# Antibody variants against the heme-degrading monooxygenase IsdG

An arginine projecting from a helix was the landmark of this site on the heme-degrading monooxygenase IsdG, from the Terrabacteria group. The light chain of the starting antibody Fv gathered around it, while the heavy chain lay across neighbouring strands and a second helix.

Target sequence: MSVVKINAISVPEGAGPELEKRFAARKHAVDQEPGFEGFQLLRPTAGEDRYFVVTTWASEEDFQRWRDGRMPAAHAAEQGGRPAPVATGADLLEFEVVDLG

Starting Fv: VH: QVQLQESGPGLVKPSQTLSLTCSFSGFSIDNPAVVPGWIRQPSGKGLEWLAHIKANNETNYNPSLKSRLTISKDTSKNQVSLKITSVTAADTAVYFCAREHKFLGIIESWGQGTLVTVSS VL: DIQMTQSTSSLSASVGDRVTITCRASQSIDTDLNWYQQKPGKAVKLLIYWAKWLQSGVPSRFSGSGSGTDYTLTISSLQQEDFATYFCQQSYTTHFTFGQGTKLEIK

Computed backbone of the complex, before any changes:
């Protein structure tokens, strides 16, 4: 099942064009990773003030292999006392893509 | 409630290996935007960036120290470690762990620092 | 390596003063320049990134400017809590490098 991972980036008012310029100048090294399906930088227009760095992966396992190397089953990470959510400049939002037929 | 807490030996003898650990709370080091790292400051001197480790385990080291440095992470403990081999008095410093922001290219958060003295 | 130079190692100033701290890079760094504040016994604090953008929670009396090789940090009206050491740092290369610091002291 495809998954979507979003890093929400807070920047000061007016800094959006600078962020966009910096993203445009960089290479997307993840593009060559196994299971990688796409990258988007989303500019906020209404309802949200943060930029979203969106990556799409063929599976959670493909994302985790890229992130952590070949990790033990997710049970170890979840049982390892995962920190409580805290608002940062780089919040991670995680989704599964629902097949709507 | 973001916290970065260094733990180190305090005193290390010359030629030994200096080992440091940083524990993170309030966020996870398996977040792709989080890049843990280490910076040091000798007494009364400037800051020297040492190393960082990315979510995908890519590491980068200060070129002048590269042969002596090893950075590693343990995502199950939410910890990052630094080893410096063959230490001398020049390695006496306050060692800070740091959280870099991958997309902004900044050092977003720093620990309080831990003093390590290299003395015979 | 990109060398970062803060030509002034210390400044004396009074509360209410306008203070300017300078930083020069050994090559153009395309505004990849950040400023940090260090106080004894406290965690180092990010003030400004990308030469001029204030980090969240930083008072508006702090401002940054510059491009190419020459950058400045300005405190428009110095407060008691602003006495600290200030470092510039380049993020143009993977190997971050810092200026030697400028200590701002009470006159």
């Amino acid at each position: 099942m495809s998954v979507v991972k979003i890093n929400a980036i807070s920047v000061p008012e007016g800094a959006g064009p600078e962020l966009e310029k910096r993203f445009a100048a960089r290479k997307h090294a993840v593009d060559q990773e196994p299971g990688f399906e796409g990258f988007q930088l989303l500019r906020p227009t209404a309802g949200e003030d943060r930029y979203f760095v969106v990556t799409t992966w063929a599976s959670e396992e493909d994302f985790q292999r890229w992130r952590d190397g070949r990790m033990p089953a997710a049970h170890a990470a979840e049982q390892g006392g995962r920190p409580a959510p805290v608002a940062t400049g780089a919040d991670l939002l995680e989704f599964e893509v629902v097949d709507l037929g | 409630q973001v916290q970065l807490q260094e733990s180190g030996p305090g005193l290390v003898k010359p030629s030994q290996t200096l080992s440091l650990t940083c524990s993170f709370s309030g966020f996870s080091i398996d977040n792709p935007a989080v890049v843990p790292g280490w910076i040091r400051q000798p007494s009364g001197k400037g800051l020297e960036w040492l190393a960082h480790i990315k979510a995908n385990n890519e590491t980068n080291y200060n070129p002048s120290l590269k042969s002596r440095l090893t950075i590693s992470k343990d995502t199950s403990k939410n910890q990052v470690s630094l080893k410096i081999t063959s230490v001398t008095a020049a390695d006496t410093a306050v060692y800070f762990c740091a959280r870099e922001h991958k997309f902004l290219g900044i050092i977003e958060s720093w620990g309080q620092g831990t003093l390590v003295t290299v003395s015979s | 390596d990109i060398q970062m130079t803060q030509s002034t190692s210390s400044l004396s100033a009074s509360v209410g003063d306008r203070v300017t701290i300078t930083c020069r890079a050994s090559q153009s760094i395309d505004t990849d320049l950040n400023w940090y504040q260090q106080k004894p016994g406290k965690a180092v604090k990010l003030l400004i990134y990308w030469a001029k953008w204030l980090q969240s929670g930083v008072p508006s009396r702090f401002s940054g400017s510059g491009s190419g090789t020459d950058y400045t940090l300005t405190i428009s009206s110095l407060q008691q809590e602003d006495f600290a050491t200030y470092f510039c740092q380049q993020s143009y290369t993977t190997h971050f490098t810092f200026g030697q610091g400028t200590k701002l002291e009470i006159k």

All the structures and outcomes here were computed, and none was measured at the bench. H: and L: mark the antibody's heavy and light chains, and residues without a prefix belong to the target. Numbering runs sequentially along each chain.

## Step 1. L:p.Trp50Gln

L:Trp50 in CDR-L2, which lay against Glu18, Leu19 and Arg22, was replaced by glutamine. With this change, predicted binding fell steeply, and the starting design remained the incumbent, the best so far. The variant could not be placed reliably on the target. Probably a narrow polar side chain could not cover the helix as the indole had.

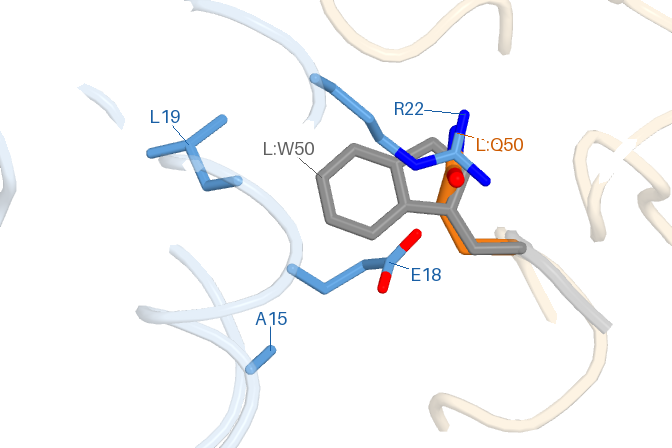
L:p.Trp50Gln laid onto the earlier design's pose, with the old side chain gray, the new one orange, and target Ala15, Glu18, Leu19 and Arg22 blue. Only one of the repeated predictions is pictured each time, with dashes for its possible hydrogen bonds; a bond that most other predictions lack is treated as absent in the text.

## Step 2. H:p.Leu104Tyr

Tyrosine replaced H:Leu104, a CDR-H3 residue resting on Ile9. The computed verdict was a severely impaired binder, and leucine stayed. No dependable binding orientation emerged, so I could only infer that the longer, rigid ring did not fit beside Ile9.

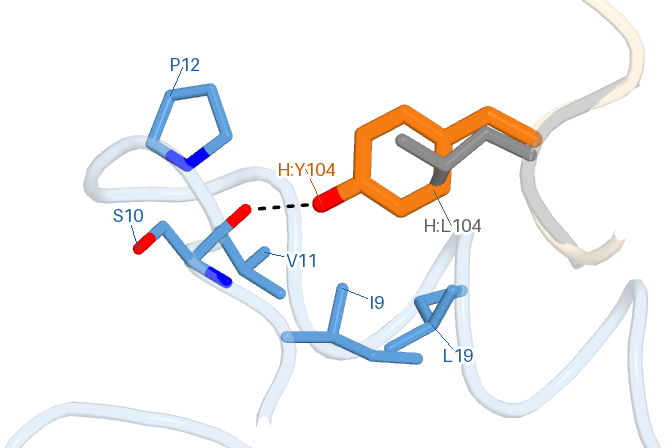
H:p.Leu104Tyr with Ile9, Ser10, Val11, Pro12 and Leu19.

## Step 3. L:p.Trp50Leu

The tryptophan over Glu18, Leu19 and Arg22 now became leucine. This rendered the Fv a far weaker predicted binder, and it was set aside. Again the model found no convincing arrangement of the complex. Hydrophobicity alone was apparently no substitute for the broad, flat indole.

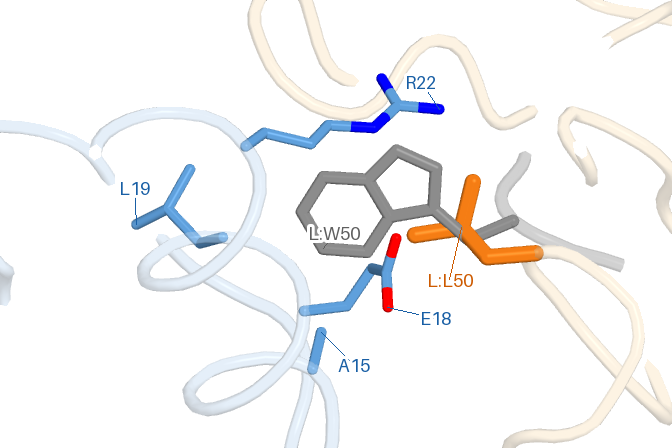
L:p.Trp50Leu with Ala15, Glu18, Leu19 and Arg22.

## Step 4. H:p.Pro32Met and H:p.His101Leu

Methionine replaced H:Pro32 in CDR-H1, which sat against Phe63, Trp66 and Leu92, and leucine replaced H:His101 in CDR-H3, which touched Ile9. When both were applied, modelled binding went down, and neither was kept.

The Fv shifted. H:Met32 met Thr55 and Trp66 but left Phe63 and Leu92, H:Leu101 found no lasting partner, and H:Ala33 settled on Asn7. Lost packing was the likely cost, though either replacement could have been responsible.

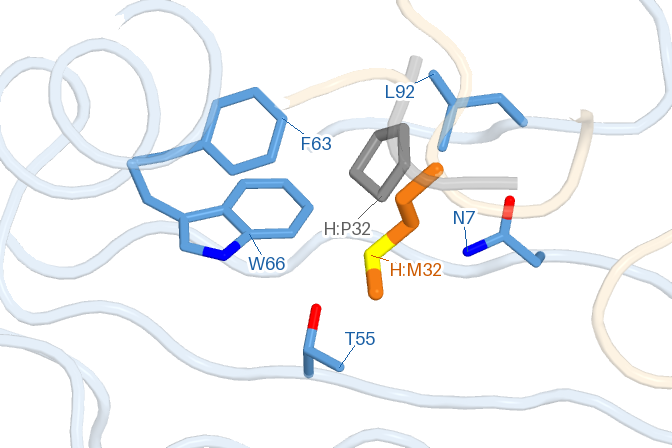
H:p.Pro32Met with Asn7, Thr55, Phe63, Trp66 and Leu92.

## Step 5. H:p.Ala33Glu

H:Ala33 in CDR-H1, which only grazed Asn7, became glutamate. The prediction was an impaired binder, so the incumbent stood. The glutamate pressed against Asn7, the Fv moved, and H:Asp30 lost its salt bridge to Arg82. I suspected that the carboxylate gave up water without finding a compensating charge.

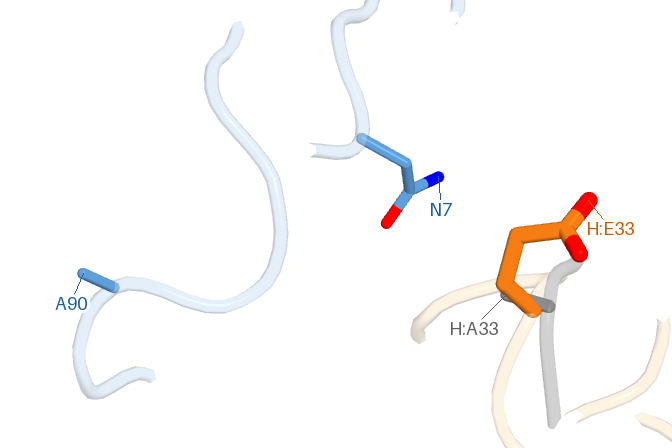
H:p.Ala33Glu with Asn7 and Ala90.

## Step 6. H:p.Ala55Val

Valine replaced H:Ala55 in CDR-H2, whose methyl group scarcely reached Arg67 and Asp68. This made the Fv a stronger predicted binder, and the variant became the incumbent.

H:Val55 nestled against Trp66 and Arg67, plausibly filling space that alanine had left open. The salt bridge from H:Asp30 to Arg82 disappeared here too, so its loss alone was unlikely to explain step 5.

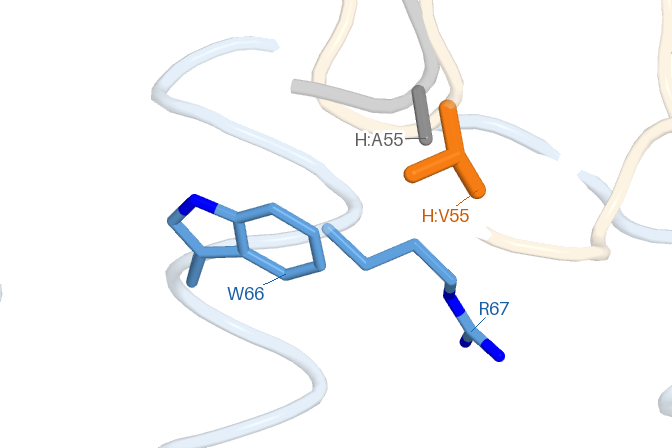
H:p.Ala55Val with Trp66 and Arg67.

## Step 7. H:p.Lys54Leu and H:p.Phe103Tyr

Leucine replaced H:Lys54 in CDR-H2, which had no persistent target contact, and tyrosine replaced H:Phe103 in CDR-H3, which sat among Asn7, Ile9, Phe23 and Val53. With the pair in place, predicted binding stayed about flat, and the incumbent was retained.

H:Tyr103 kept the same neighbours, and H:Leu54 stayed unengaged. H:Asn57 and H:Glu58 picked up Arg70 without net benefit. The pocket seemed to tolerate a hydroxyl on the ring.

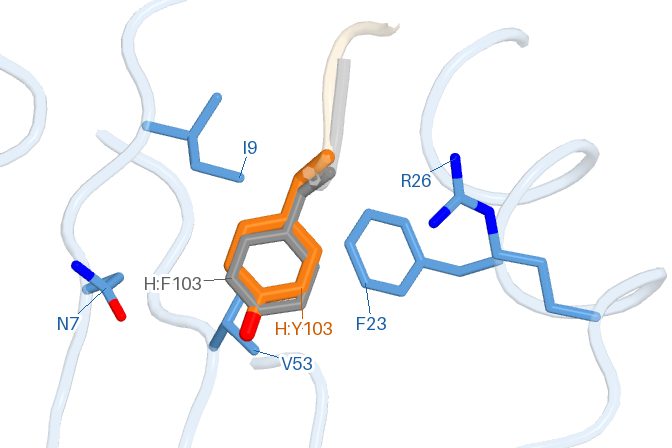
H:p.Phe103Tyr with Asn7, Ile9, Phe23, Arg26 and Val53.

## Step 8. H:p.Gly105Thr

H:Gly105 in CDR-H3, which had no stable hold on the target, became threonine. The model's verdict was an improved binder, and the replacement joined H:Val55 in the incumbent.

The threonine merely brushed Arg26, while H:Asn31 gained packing on Leu92 and lost a hydrogen bond to the Ala90 backbone. These contacts hardly explained the gain. Removing a flexible glycine may have steadied the loop.

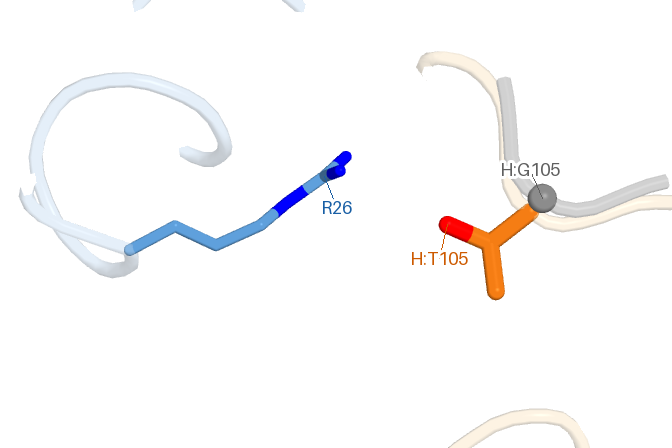
H:p.Gly105Thr with Arg26.

## Step 9. H:p.Asp30Thr and H:p.His101Ile

Threonine replaced H:Asp30 in CDR-H1, by now only skimming Arg67, and isoleucine replaced H:His101 on Ile9. Together they rendered the Fv weaker in predicted binding and were dropped.

H:Thr30 leaned on Arg67, and H:Ile101 touched Ala90 instead of Ile9. H:Val2 reached Thr88, H:Pro32 met Trp66, and H:Asn31 regained its bond to Ala90, so added contacts were no guarantee of improvement. As in step 4, the histidine's contact with Ile9 was gone, a suggestive link that neither step isolated.

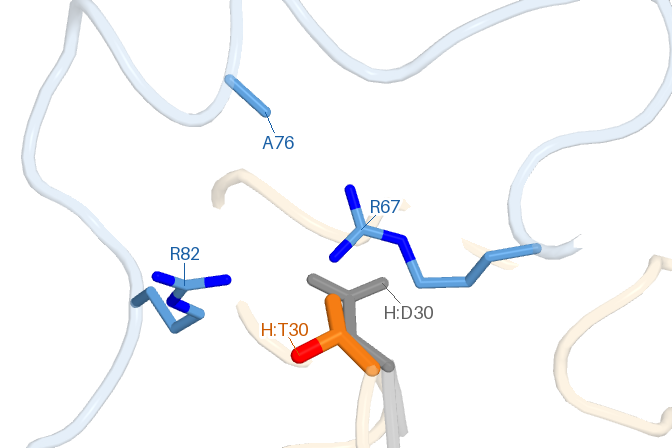
H:p.Asp30Thr with Arg67, Ala76 and Arg82.

## Step 10. H:p.Asn56Met

H:Asn56 in CDR-H2, which rested on Trp66, became methionine. With this replacement, computed binding held roughly level, and asparagine stayed.

In a shifted pose, H:Met56 lay against Glu33 and Trp66 and made main-chain hydrogen bonds with Trp66 and Arg67. H:Asn31 and H:Asn57 bonded to the backbones of Ala90 and Asp68, respectively, and H:Pro32 reached Trp66. Why all this brought no gain was unclear.

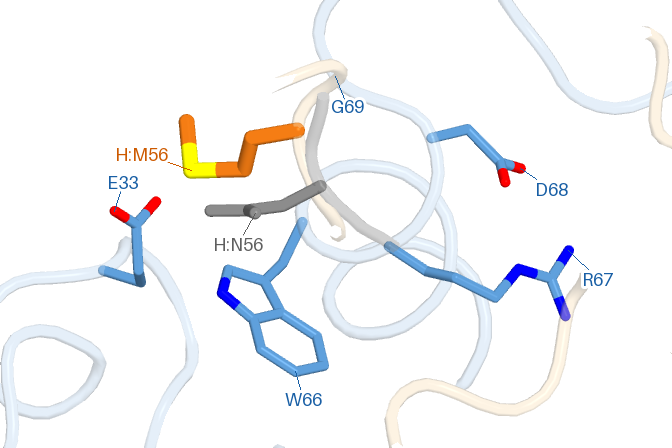
H:p.Asn56Met with Glu33, Trp66, Arg67, Asp68 and Gly69.

## Step 11. H:p.Phe103Trp

Tryptophan replaced H:Phe103, which contacted Asn7, Ile9, Phe23 and Val53 and bonded to Arg26 through its backbone. The variant was predicted to be an equivalent binder and was not adopted.

The indole kept those four packing partners, added Phe39 and hydrogen-bonded to Asn7, which H:Ala33 also touched. The Arg26 bond was lost. The pocket apparently accepted different aromatic rings without rewarding size.

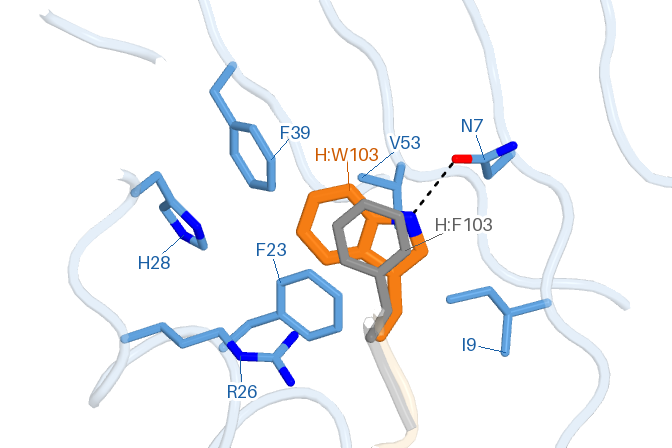
H:p.Phe103Trp with Asn7, Ile9, Phe23, Arg26, His28, Phe39 and Val53.

## Step 12. L:p.Asp32Gln and L:p.Trp50Tyr

Glutamine replaced L:Asp32 in CDR-L1, the salt-bridge partner of Arg22, and tyrosine replaced L:Trp50 over Glu18, Leu19 and Arg22. The pair left the Fv far poorer in modelled binding, and the incumbent stood.

The pose changed. L:Gln32 still touched and hydrogen-bonded to Arg22, but L:Tyr50 covered only Glu18, and L:Thr31 lost its bonds to Arg22. New salt bridges, H:Asp30 to Arg82 and L:Asp30 to Lys21, did not compensate. Disrupting the arginine's surroundings probably did the damage. Steps 1 and 3 suggested that losing tryptophan could suffice, leaving the aspartate's share unknown.

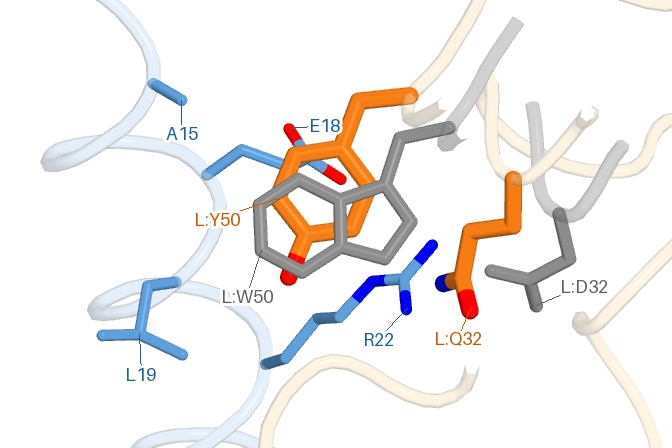
L:p.Trp50Tyr and L:p.Asp32Gln with Ala15, Glu18, Leu19 and Arg22.

## Step 13. H:p.Gly26Arg and H:p.Phe27Tyr

In CDR-H1, arginine replaced H:Gly26, which just reached Thr88, and tyrosine replaced H:Phe27, which had no regular target partner. With both applied, expected binding hardly moved, and neither was carried forward. H:Arg26 grazed Ala87, Thr88 and Gly89, and H:Tyr27 brushed Val86, Ala87 and Asp91. Such glancing contacts probably buried too little surface to matter.

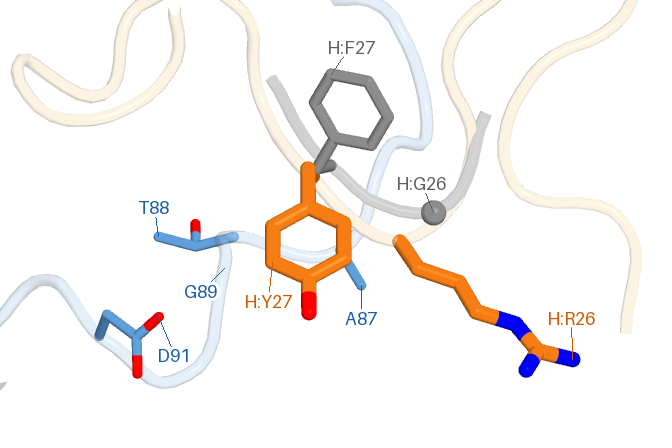
H:p.Phe27Tyr and H:p.Gly26Arg with Ala87, Thr88, Gly89 and Asp91.

## Step 14. H:p.Thr105Arg

H:Thr105, in faint contact with Arg26, became arginine. The computed verdict was a comparable binder, so threonine remained. H:Arg105 touched Arg26 just as lightly, and H:Asp30 packed against Arg82 and recovered that salt bridge. That such different side chains served alike fitted the idea that step 8 owed its gain to removing glycine.

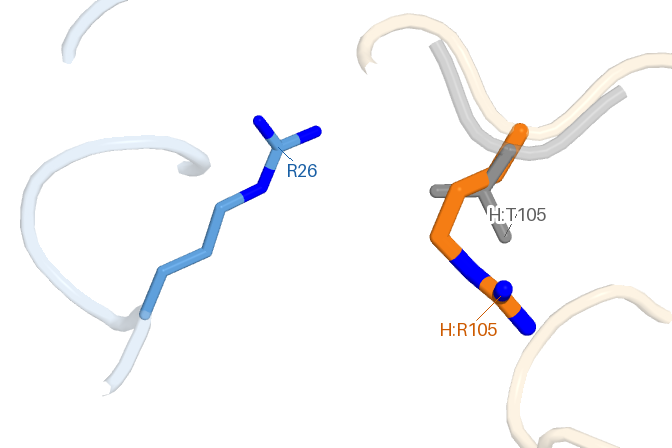
H:p.Thr105Arg with Arg26.

## Step 15. H:p.Asp30Leu and H:p.Asn57Tyr

Leucine replaced H:Asp30, which skimmed Arg67, and tyrosine replaced H:Asn57 in CDR-H2, which hardly reached Arg67 and Asp68. The pair rendered the Fv a stronger predicted binder, and both entered the incumbent.

The Fv settled differently. H:Leu30 lay against Arg67, Pro83 and Val86, while H:Tyr57 spread across Asp68, Arg70, Met71, Pro72 and His75. His75 also gained packing from H:Ile53 and H:Ser72 and a hydrogen bond with the H:Ile71 backbone. Larger, less polar side chains seemed to turn a loose edge into a packed surface, although the credit could not be divided between them.

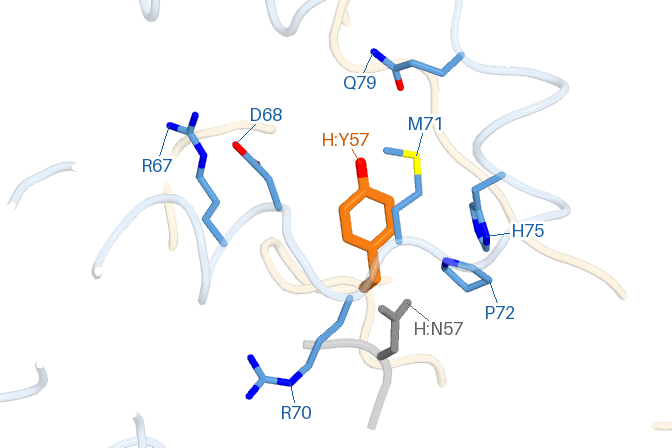
H:p.Asn57Tyr with Arg67, Asp68, Arg70, Met71, Pro72, His75 and Gln79.

## Step 16. H:p.Pro32Ile and H:p.Val55Tyr

Isoleucine replaced H:Pro32, then on Phe63 and Leu92, and tyrosine replaced H:Val55, on Trp66 and Arg67. When both were introduced, predicted binding declined, and the incumbent held.

Both new side chains lay on Trp66 and Arg67, with H:Ile32 leaving the proline's partners. H:Leu30 lost Arg67, H:Thr75 lost its main-chain bond with Ala84, and H:Asn56 traded packing on Trp66 for a main-chain bond with Arg67. Crowding on that helix or loss of proline's rigidity could have been the cause.

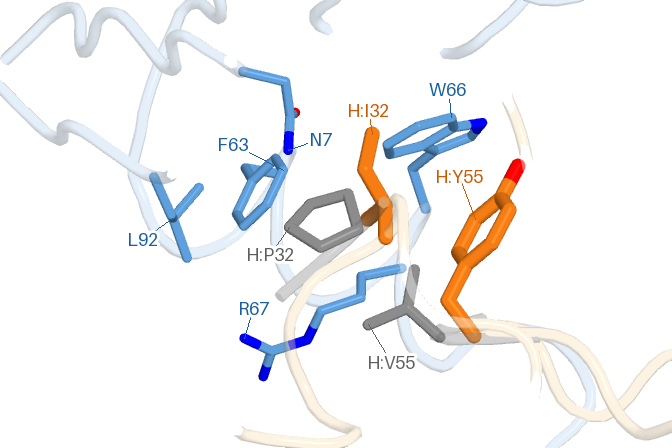
H:p.Pro32Ile and H:p.Val55Tyr with Asn7, Phe63, Trp66, Arg67 and Leu92.

## The resulting design

The best design was that of step 15, carrying H:p.Asp30Leu, H:p.Ala55Val, H:p.Asn57Tyr and H:p.Gly105Thr. It was predicted to bind far better than the start, with a confidently modelled interface.

Final Fv: VH: QVQLQESGPGLVKPSQTLSLTCSFSGFSILNPAVVPGWIRQPSGKGLEWLAHIKVNYETNYNPSLKSRLTISKDTSKNQVSLKITSVTAADTAVYFCAREHKFLTIIESWGQGTLVTVSS VL: DIQMTQSTSSLSASVGDRVTITCRASQSIDTDLNWYQQKPGKAVKLLIYWAKWLQSGVPSRFSGSGSGTDYTLTISSLQQEDFATYFCQQSYTTHFTFGQGTKLEIK

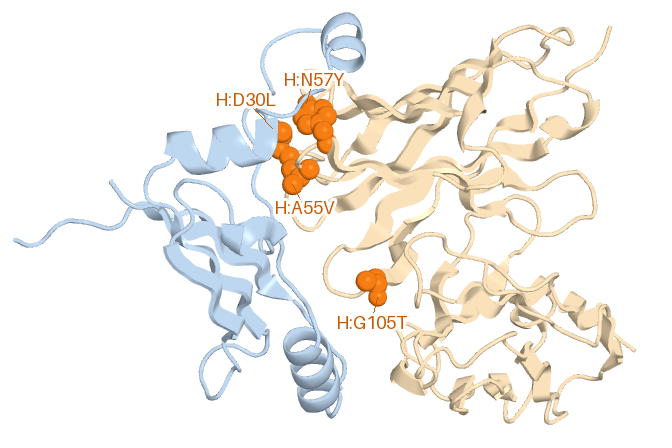
The whole final complex, with the target pale blue, the binder pale orange and the side chains that differ from the start as orange spheres.

## What the predictions favored

Around Arg22, the predictions favored tryptophan at L:50, accompanied by the L:Asp32 salt bridge and hydrogen bonds from L:Thr31. Around Ile9, they favored an aromatic ring at H:103, leucine at H:104 and, less certainly, histidine at H:101. Threonine or arginine suited H:105 better than glycine.

Along Trp66 and beyond, they favored compact valine at H:55 and the pairing of leucine at H:30 with tyrosine at H:57, while H:Pro32 covered Phe63 and Leu92. The heavy-chain framework extended this surface, including a salt bridge from H:Lys83 to Glu78, though no replacement tested it.

The clearest things to avoid were smaller side chains at L:50 and tyrosine at H:104, followed by glutamate at H:33. Replacing H:Pro32 or H:His101, or enlarging H:55 to tyrosine, also went with weaker predicted binding, but that evidence came only from paired replacements.